Reviewing nanobody variants against the DUF7448 domain-containing protein

Target, the DUF7448 domain-containing protein (possibly one domain of it): MKYAEDYSWRIHGGRDVIMSSLVGHTIVAIDTDDAKRNIWFTLEGGEILRMFHDQDCCESVYIESIVGNLTDLLGTPLLVAEVVSWADGQDGVPPPILPRRESWMDDEDYADHCTYAVESYRWTFYKFATIRGYVDIRWYGTSNGYYGEGVDLRHINIDEEEGED
Starting nanobody, with each chain numbered sequentially as shown: QVQLVESGGGLVQAGGSLRLSCAASRSVVILLRVGWYRQAPGKQRELVADISFRGTTNYADSVKGRFTIARDNAKNTAYLQMNSLKPEDTAVYYCNAKHVYAPLEDLWGQGTQVTVSS

Backbone model:
């Protein structure tokens, strides 16, 4: 695999994977969390990749949906590994998600929530394919406009496999 | 992470007054509804007052006419003015805020003790 350059502003560890370098690698396991904030990929070579948002203060980033069957990615080499992202105001950005009305909200509360919840947003789609099928992992992020809404894919056990980084 | 910080609690004689403050630890957070809850020992936490982003207020019957909630959105701060305090008002007072960022999680303060002596 190939890796992006390390940046001093990074909060969490691991190495950012260059998406195109995943083509030809075989995933053998995929794990998710109930909070929809992580996916872990175990590669045939023992590499563990973590897809997540590197959380700071004042943003919310989560997996909104997965189109396709994740099991179609297992046991055969990747043919496609791509990422596309859009922020509010960019051409082609998918529409924002209006928040659900909670039981404590009156009409005023809900109107104010809708106004601020879609003020700054980002979609990030991770696109994978094998001979078995195509999977699109769709992340949605919102913030107050001052925090990042992006998603990373990092090789988190690189030091255990290759010694010193 | 955003935290709510309460201040203004303490010991006061019955009939006295206290003013509680609740401030967000980060100035750029958007708080929707902000409220005060209280919990006396052995009792369940109860709503005292809350205030919407636009200033619409709601009060528990036990505090109407004695307590006033207000907010300053520029400072991300809410205030609870407590007048004509009674021994029954003795409790730990918690600030709560609903904030915009999903999931729509409540922010809670650590609590401030209010003790009203007779």
């Amino acid at each position: 695999m190939k890796y992006a350059e390390d940046y001093s502003w990074r909060i969490h560890g691991g190495r950012d994977v260059i998406m195109s370098s995943l083509v030809g690698h075989t995933i053998v396991a995929i794990d998710t969390d109930d909070a929809k904030r992580n996916i872990w990929f175990t590669l045939e070579g023992g590499e563990i990749l973590r897809m997540f948002h590197d959380q700071d203060c004042c943003e919310s980033v989560y997996i909104e949906s997965i189109v396709g069957n994740l099991t179609d990615l297992l046991g055969t080499p990747l043919l496609v590994a791509e990422v596309v992202s859009w922020a509010d105001g960019q051409d082609g950005v998918p529409p924002p998600i209006l928040p659900r009305r909670e039981s404590w909200m009156d009409d005023e509360d809900y109107a104010d929530h809708c106004t601020y919840a879609v003020e700054s947003y980002r979609w990030t789609f991770y696109k994978f394919a094998t001979i078995r099928g195509y999977v699109d992992i769709r992340w949605y992020g919102t913030s107050n406009g001052y925090y990042g809404e992006g998603v990373d894919l990092r090789h988190i056990n690189i030091d255990e496999e290759e010694g010193e980084d | 992470q955003v935290q709510l910080v309460e201040s203004g609690g303490g010991l006061v004689q019955a009939g006295g007054s206290l003013r509680l403050s609740c401030a967000a630890s980060r100035s750029v957070v958007i708080l929707l509804r902000v409220g005060w809850y209280r919990q006396a020992p052995g009792k369940q936490r109860e709503l005292v007052a809350d205030i919407s982003f636009r200033g619409t207020t709601n009060y528990a019957d036990s505090v109407k006419g004695r307590f006033t909630i207000a907010r300053d959105n520029a400072k991300n701060t809410a205030y609870l003015q407590m007048n004509s305090l009674k021994p029954e008002d003795t409790a730990v007072y918690y600030c709560n805020a609903k904030h915009v960022y999903a999931p729509l999680e409540d922010l809670w303060g650590q609590g401030t003790q209010v003790t009203v002596s007779s």

Everything below, structures and rankings alike, comes from computation; no assay has tested any of these designs.

The first variant carries three mutations: I30S and S52F in the first and second binding loops, and Y101A in the third. In the starting design, Ile30 sits against the target's Tyr116, Ser52 hydrogen-bonds to the target's Glu108, and Tyr101 lies against Cys58, Ser143 and Asn144. Together the changes are predicted to be strongly deleterious, so the starting design remains the working design. The model settles on no reliable placement for any of the three new side chains. One likely contributor is S52F, which replaces a hydroxyl beside an acidic residue with a ring that cannot hydrogen-bond, but the mutations are not tested apart.

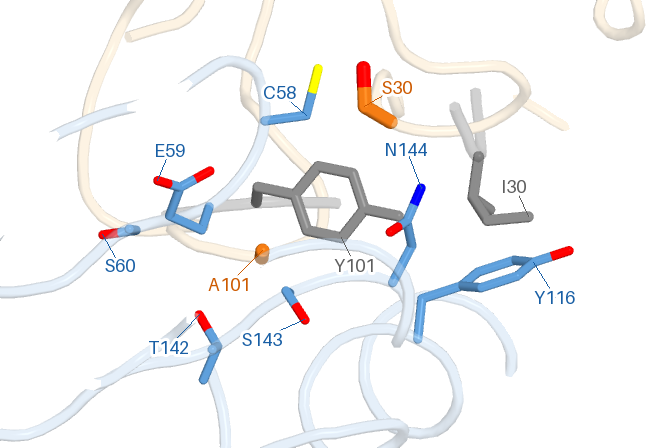
Y101A and I30S near the target's Cys58, Tyr116 and Asn144, with the old side chains in gray, the new ones in orange and the target's residues in blue. These views use one predicted model apiece and draw its polar contacts as dashes; the description keeps to bonds found in a majority of the models.

The next variant has one mutation, L32Y, in the first loop. Leu32 nestles among the target's Trp104, Asp112 and His113. With tyrosine there, the variant ranks lower, and the working design does not change. The model cannot place Tyr32 with confidence. Leucine's compact, greasy side chain probably suits this spot better than a larger ring bearing a hydroxyl.

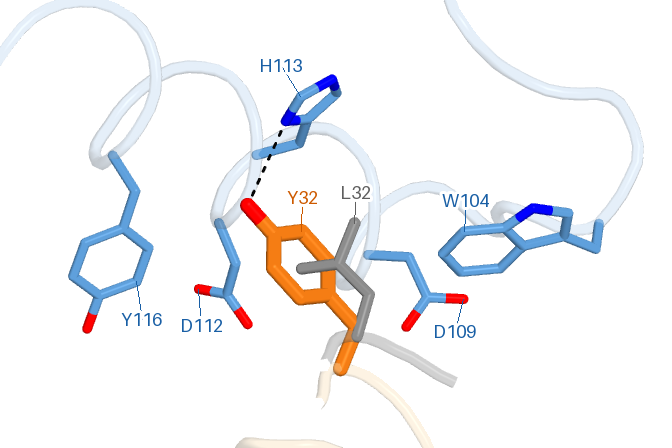
L32Y beside the target's Trp104, Asp112 and His113.

F53I changes a second-loop residue. Phe53 rests on the target's Asp112 and Tyr116, at the edge of a helix. The mutation is predicted to be beneficial, and the variant becomes the working design. Ile53 keeps both of those contacts, while the binder's Arg33 now also lies against Asp109 and Tyr101 loses touch with Ser143. These small shifts do not really explain the gain; they show only that an aromatic ring is not required here.

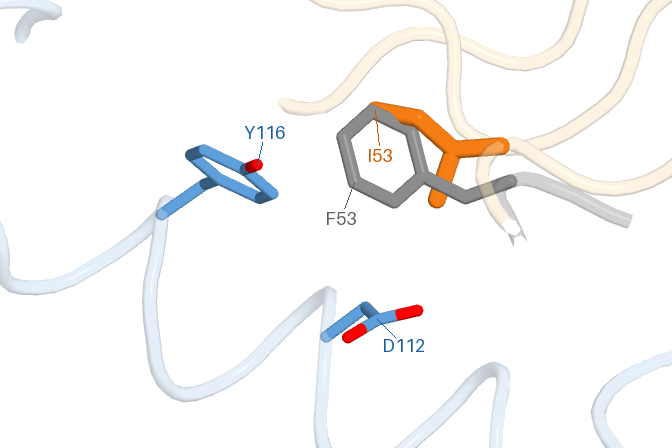
F53I at the target's Asp112 and Tyr116.

The following variant combines V28R, I53L and R54F. Val28 makes a backbone hydrogen bond to the target's Asn144 and touches Tyr146 and Tyr147. Ile53 covers Asp112 and Tyr116, and Arg54 forms salt bridges with the target's Glu108 and Asp112. The modelled interaction gets much weaker, and the working design stands. None of the new side chains finds a dependable position. R54F is a plausible cause, since phenylalanine cannot pair with the two acids that Arg54 engages, though the other two mutations may share the blame.

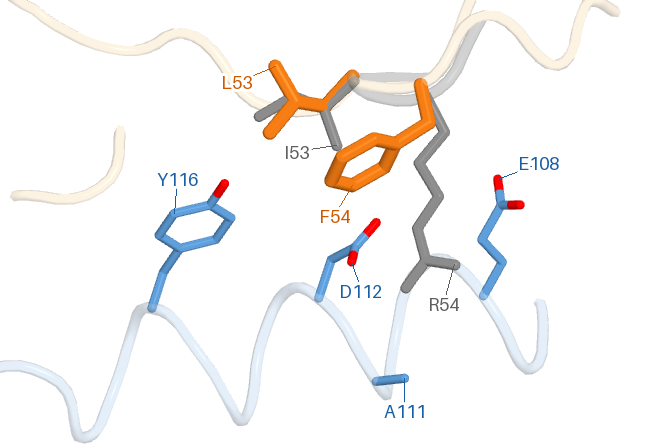
R54F and I53L laid onto the earlier design's pose, near the target's Glu108, Asp112 and Tyr116.

L32S returns to position 32, where leucine still touches the target's Trp104, Asp112 and His113. This variant ranks lower than the working design, which is kept. Ser32 does gain a hydrogen bond to His113, but it no longer reaches Trp104 or Asp112. Elsewhere, Arg33 loses its contact with Asp109 and Val100 loses one with His113. Serine is probably too small and polar to replace the greasy contact leucine provides, even with a new hydrogen bond.

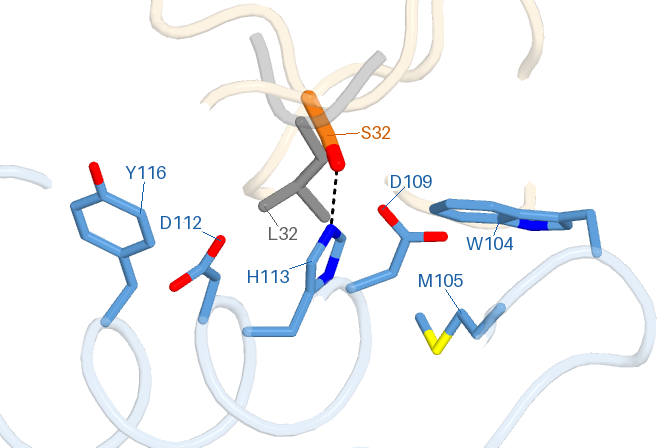
L32S near the target's Trp104, Asp112 and His113.

Another triple variant brings R26F, T56E and A102S. Arg26 lies against the target's Cys57 and hydrogen-bonds to Tyr147. Thr56 hydrogen-bonds to Glu108, and Ala102 has only marginal contact with the target's Arg37, Glu59 and Ser60. The combination is predicted to be strongly deleterious and is not carried forward. All three replacements lack a trustworthy placement. T56E may well contribute, because it sets a negative side chain against the target's own negative Glu108, but the variant cannot separate that from the loss of Arg26.

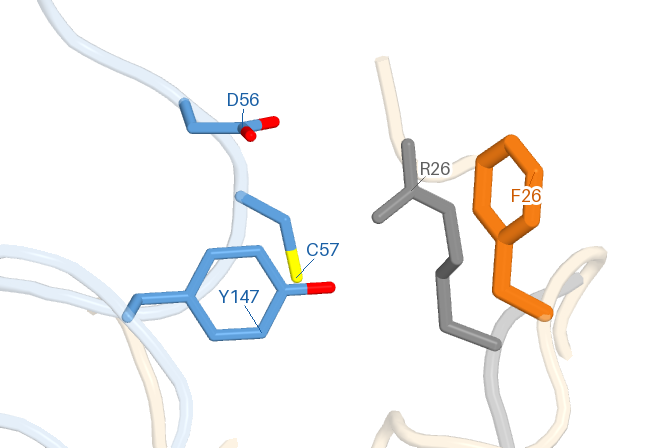
R26F laid onto the earlier design's pose, near the target's Asp56, Cys57 and Tyr147.

K98Y alters the start of the third loop, where the side chain of Lys98 lies along the target's Trp104. The variant ranks lower, leaving the working design in place. Although tyrosine could in principle stack on a tryptophan, the model gives Tyr98 no firm position. Lysine's positive charge may matter here, as Trp104 lies in a stretch of the target that also holds Glu102 and Asp106.

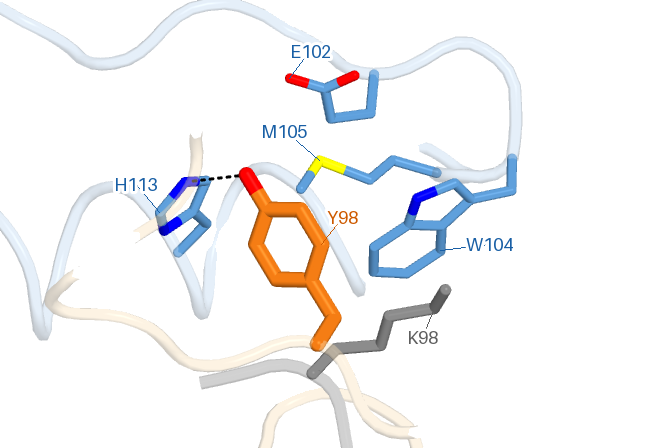
K98Y near the target's Glu102, Trp104 and His113.

A double variant joins V28G to Y101Q. Val28 offers the target a backbone hydrogen bond at Asn144 and side-chain contact with Tyr146 and Tyr147, while Tyr101 lies against Cys58 and Asn144. The pair is predicted to be beneficial and becomes the working design. Gly28 now only grazes its former partners. Gln101 touches Cys58, Glu59 and Thr142 and hydrogen-bonds to Thr142. Nearby, Arg26 exchanges its hydrogen bond to Tyr147 for a salt bridge with the target's Asp56, and the backbone of Ser27 bonds to Tyr147. Glutamine's new hydrogen bond may account for part of the gain, but neither mutation can be credited alone.

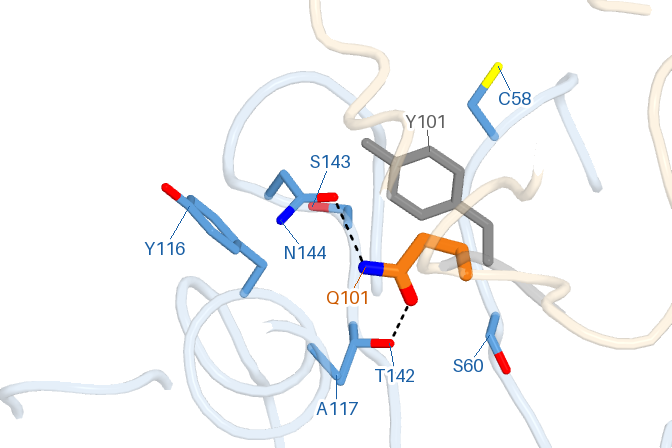
Y101Q near the target's Cys58, Thr142 and Asn144.

V100L and Q101W then enlarge two neighbouring side chains in the third loop. Val100 sits on the target's Tyr116 and Ala117; Gln101 has the Thr142 hydrogen bond and the contacts with Cys58 and Glu59. This variant ranks far lower, so the working design is unchanged. Yet Trp101 touches more of the target than glutamine did, reaching Ser60, Ser143 and Asn144 as well. Leu100 keeps Tyr116 but exchanges Ala117 for His113. Pro103, further along the loop, loses its backbone hydrogen bond to the target's Trp104. Perhaps the added bulk disturbs the rest of the loop; the contact count at position 101 certainly does not explain the drop.

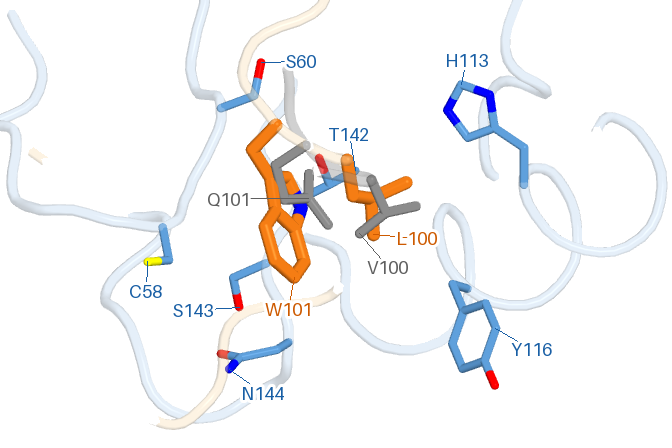
Q101W and V100L near the target's Cys58, His113, Tyr116 and Asn144.

Three mutations, S27I, G28L and L104W, make up the next variant. Ser27 meets the target's Tyr147 through its backbone, Gly28 merely skims Asn144, Tyr146 and Tyr147, and Leu104 lies against Glu102. The modelled interaction becomes far weaker, and the working design holds. No new side chain is placed convincingly. All three are larger than the residues they replace, so crowding is a reasonable suspicion, though the variant does not show where it would occur.

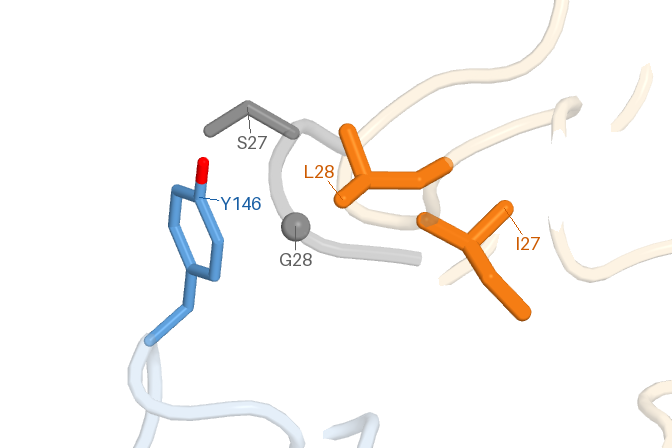
G28L and S27I laid onto the earlier design's pose, near the target's Tyr146.

S52T and I53R sit side by side in the second loop. Ser52 hydrogen-bonds to the target's Glu108, and Ile53 touches Asp112 and Tyr116. The pair is predicted to be neutral, and the working design is retained. Thr52 keeps the hydrogen bond and adds side-chain contact with Glu108, while Arg53 holds on to Tyr116 but not Asp112. Threonine's hydroxyl can do the same work as serine's, which fits the lack of change at that position.

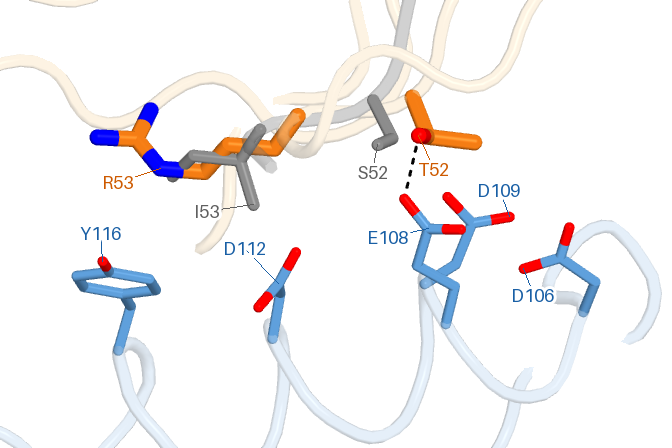
S52T and I53R near the target's Glu108, Asp112 and Tyr116.

The next variant includes V100L and Q101W again, now with H99P beside them. In the working design, His99 touches the target's Cys58, Val100 covers Tyr116 and Ala117, and Gln101 contacts Cys58, Glu59 and Thr142, with a hydrogen bond to the last. This time the set is predicted to be beneficial, and it becomes the working design. Pro99 itself has no lasting contact with the target. Leu100 retains both Tyr116 and Ala117, and Trp101 settles on Cys58 and Glu59 alone. Pro103 keeps its backbone bond to Trp104 and gains contact with Met105. Since the same two mutations without H99P rank far lower, Pro99 makes the difference in their company, perhaps because proline stiffens the loop. Its effect alone is untested.

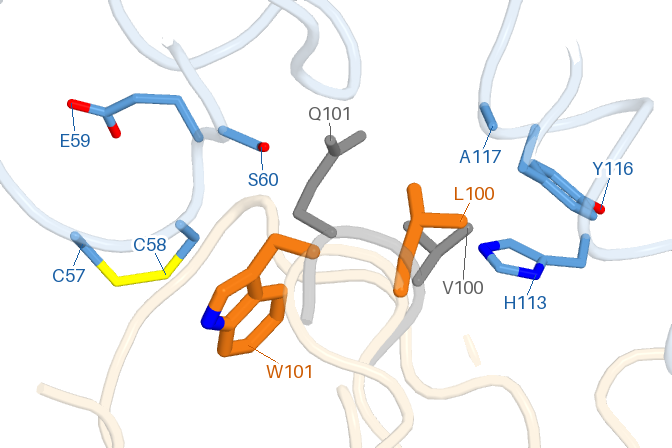
Q101W and V100L near the target's Cys58, Glu59, Tyr116 and Ala117.

L32F, I53L and L100T are tried together. Leu32 touches the target's Trp104 and His113, Ile53 touches Asp112 and Tyr116, and Leu100 covers Tyr116 and Ala117. The variant ranks far lower and is set aside. Phe32 and Leu53 keep their partners, and Phe32 even adds Asp112, but Thr100 has no steady hold on the target. The loss of greasy contact at position 100 is the clearest candidate, although Arg33 also loses Trp104 and Pro103 loses its backbone bond there.

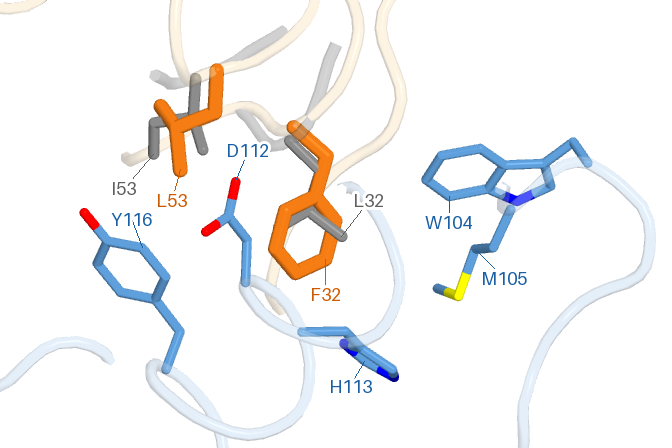
L32F and I53L near the target's Trp104, Asp112, His113 and Tyr116.

L32W tests position 32 by itself, where leucine lies against the target's Trp104 and His113. It is predicted to be strongly deleterious, and the working design remains. Trp32 has no dependable placement. Its size is the likeliest problem in a site that leucine already fills.

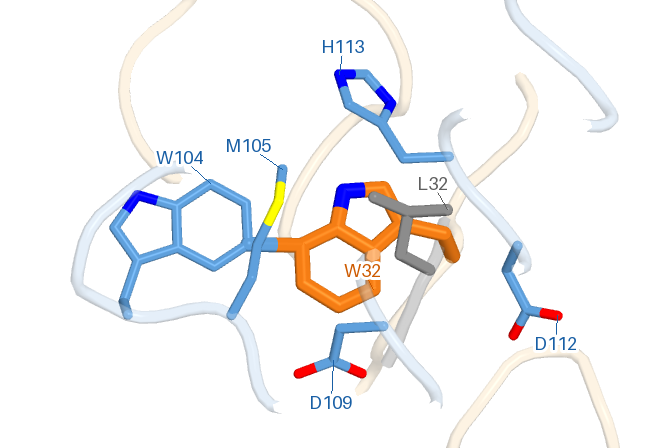
L32W near the target's Trp104, Asp112 and His113.

L100F exchanges one greasy side chain for another in the third loop, at the site facing the target's Tyr116 and Ala117. It is predicted to be neutral, so the working design keeps its leucine. Phe100 holds both contacts and adds His113 and Ser143, but Arg54 loses its salt bridge with Glu108. A gain in one place and a loss in another may roughly cancel.

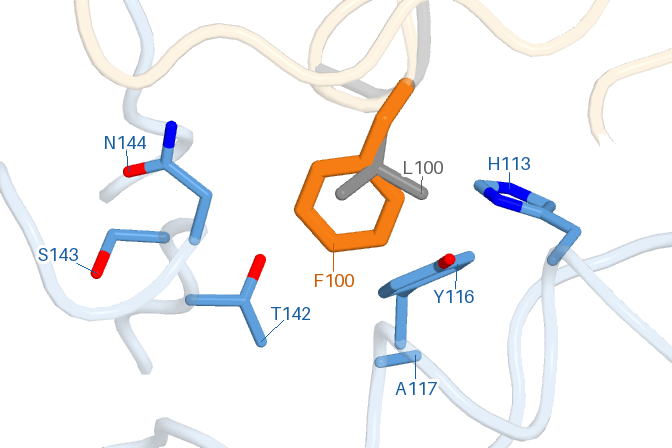
L100F near the target's His113, Tyr116, Ala117 and Ser143.

L32W appears again, now with R54N and W101M. Leu32 touches the target's Trp104 and His113, Arg54 pairs with Glu108 and Asp112, and Trp101 covers Cys58 and Glu59. The modelled interaction gets much weaker, and the working design is kept. None of the three new residues is placed reliably. Because L32W alone already ranks far lower, this result says little about the other two, though asparagine does lack the charge that Arg54 brings to the two acids.

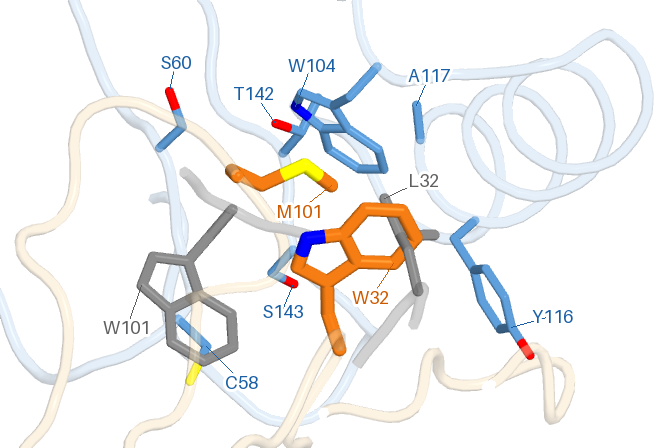
W101M and L32W near the target's Cys58, Trp104, Tyr116 and Thr142.

G28A and P103R affect the first and third loops. Gly28 gives a backbone hydrogen bond to the target's Asn144. Pro103 touches Glu102, Met105 and His113, and its backbone bonds to Trp104. The pair ranks far lower, and the working design is not replaced. Ala28 preserves its backbone bond and adds contact with Tyr146, whereas Arg103 ends up against the target's Arg37. Two like charges in close quarters are a probable cost, although the mutations are not separated.

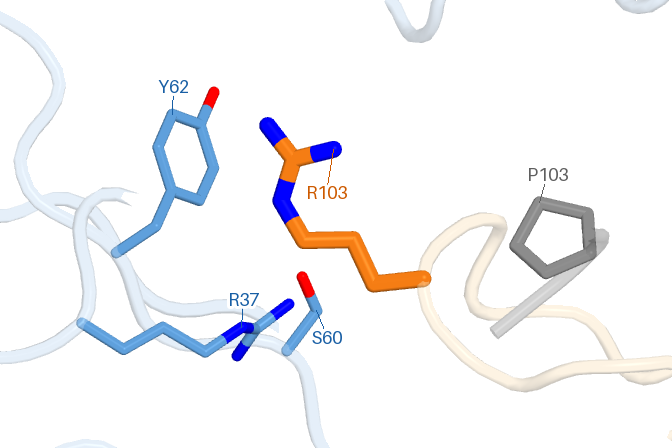
P103R near the target's Arg37, Ser60 and Tyr62, with the old binder laid onto the new pose.

The best design overall is therefore the one carrying V28G, F53I, H99P, V100L and Y101W relative to the start. It ranks far higher than the starting nanobody, and its predicted interface is held with moderate confidence.

Final design: QVQLVESGGGLVQAGGSLRLSCAASRSGVILLRVGWYRQAPGKQRELVADISIRGTTNYADSVKGRFTIARDNAKNTAYLQMNSLKPEDTAVYYCNAKPLWAPLEDLWGQGTQVTVSS

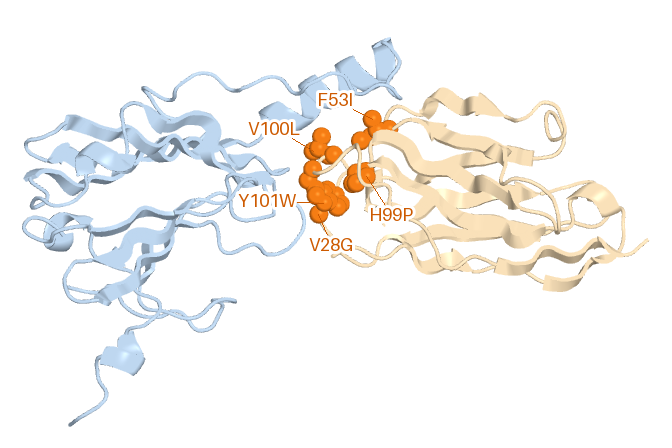
The whole final complex, with the target in pale blue, the binder in pale orange and the side chains that differ from the start as orange spheres.

The predictions favor a binder that answers this target's acidic surface with positive charge and fits greasy side chains between the charged contacts. Arg54 faces Glu108 and Asp112, Arg33 faces Asp106 and Asp109, and Arg26 faces Asp56. Both variants that remove Arg54 and the one that removes Arg26 rank far lower, always alongside other mutations; Arg33 is never changed. Lys98, on Trp104, is better supported, since replacing it alone with tyrosine is unfavorable. Around Glu108, position 52 wants a small hydroxyl side chain, with serine and threonine both acceptable. Thr56 also bonds there, and a glutamate in its place looks risky.

Position 32 gives the clearest lesson: keep leucine. Serine, tyrosine and tryptophan each lower the ranking on their own, and phenylalanine does no better in company. Position 100 favors a greasy side chain, with leucine and phenylalanine about equal and threonine doubtful. Position 53 is more forgiving: isoleucine improves on phenylalanine, and arginine is tolerated alongside S52T. Trp101 is favored together with Pro99 and Leu100, but not without Pro99. Glycine at position 28 is part of a favorable pair, and larger residues there appear only in combinations that rank lower. At position 103, proline is the safer choice, and a positive charge near the target's Arg37 is best avoided.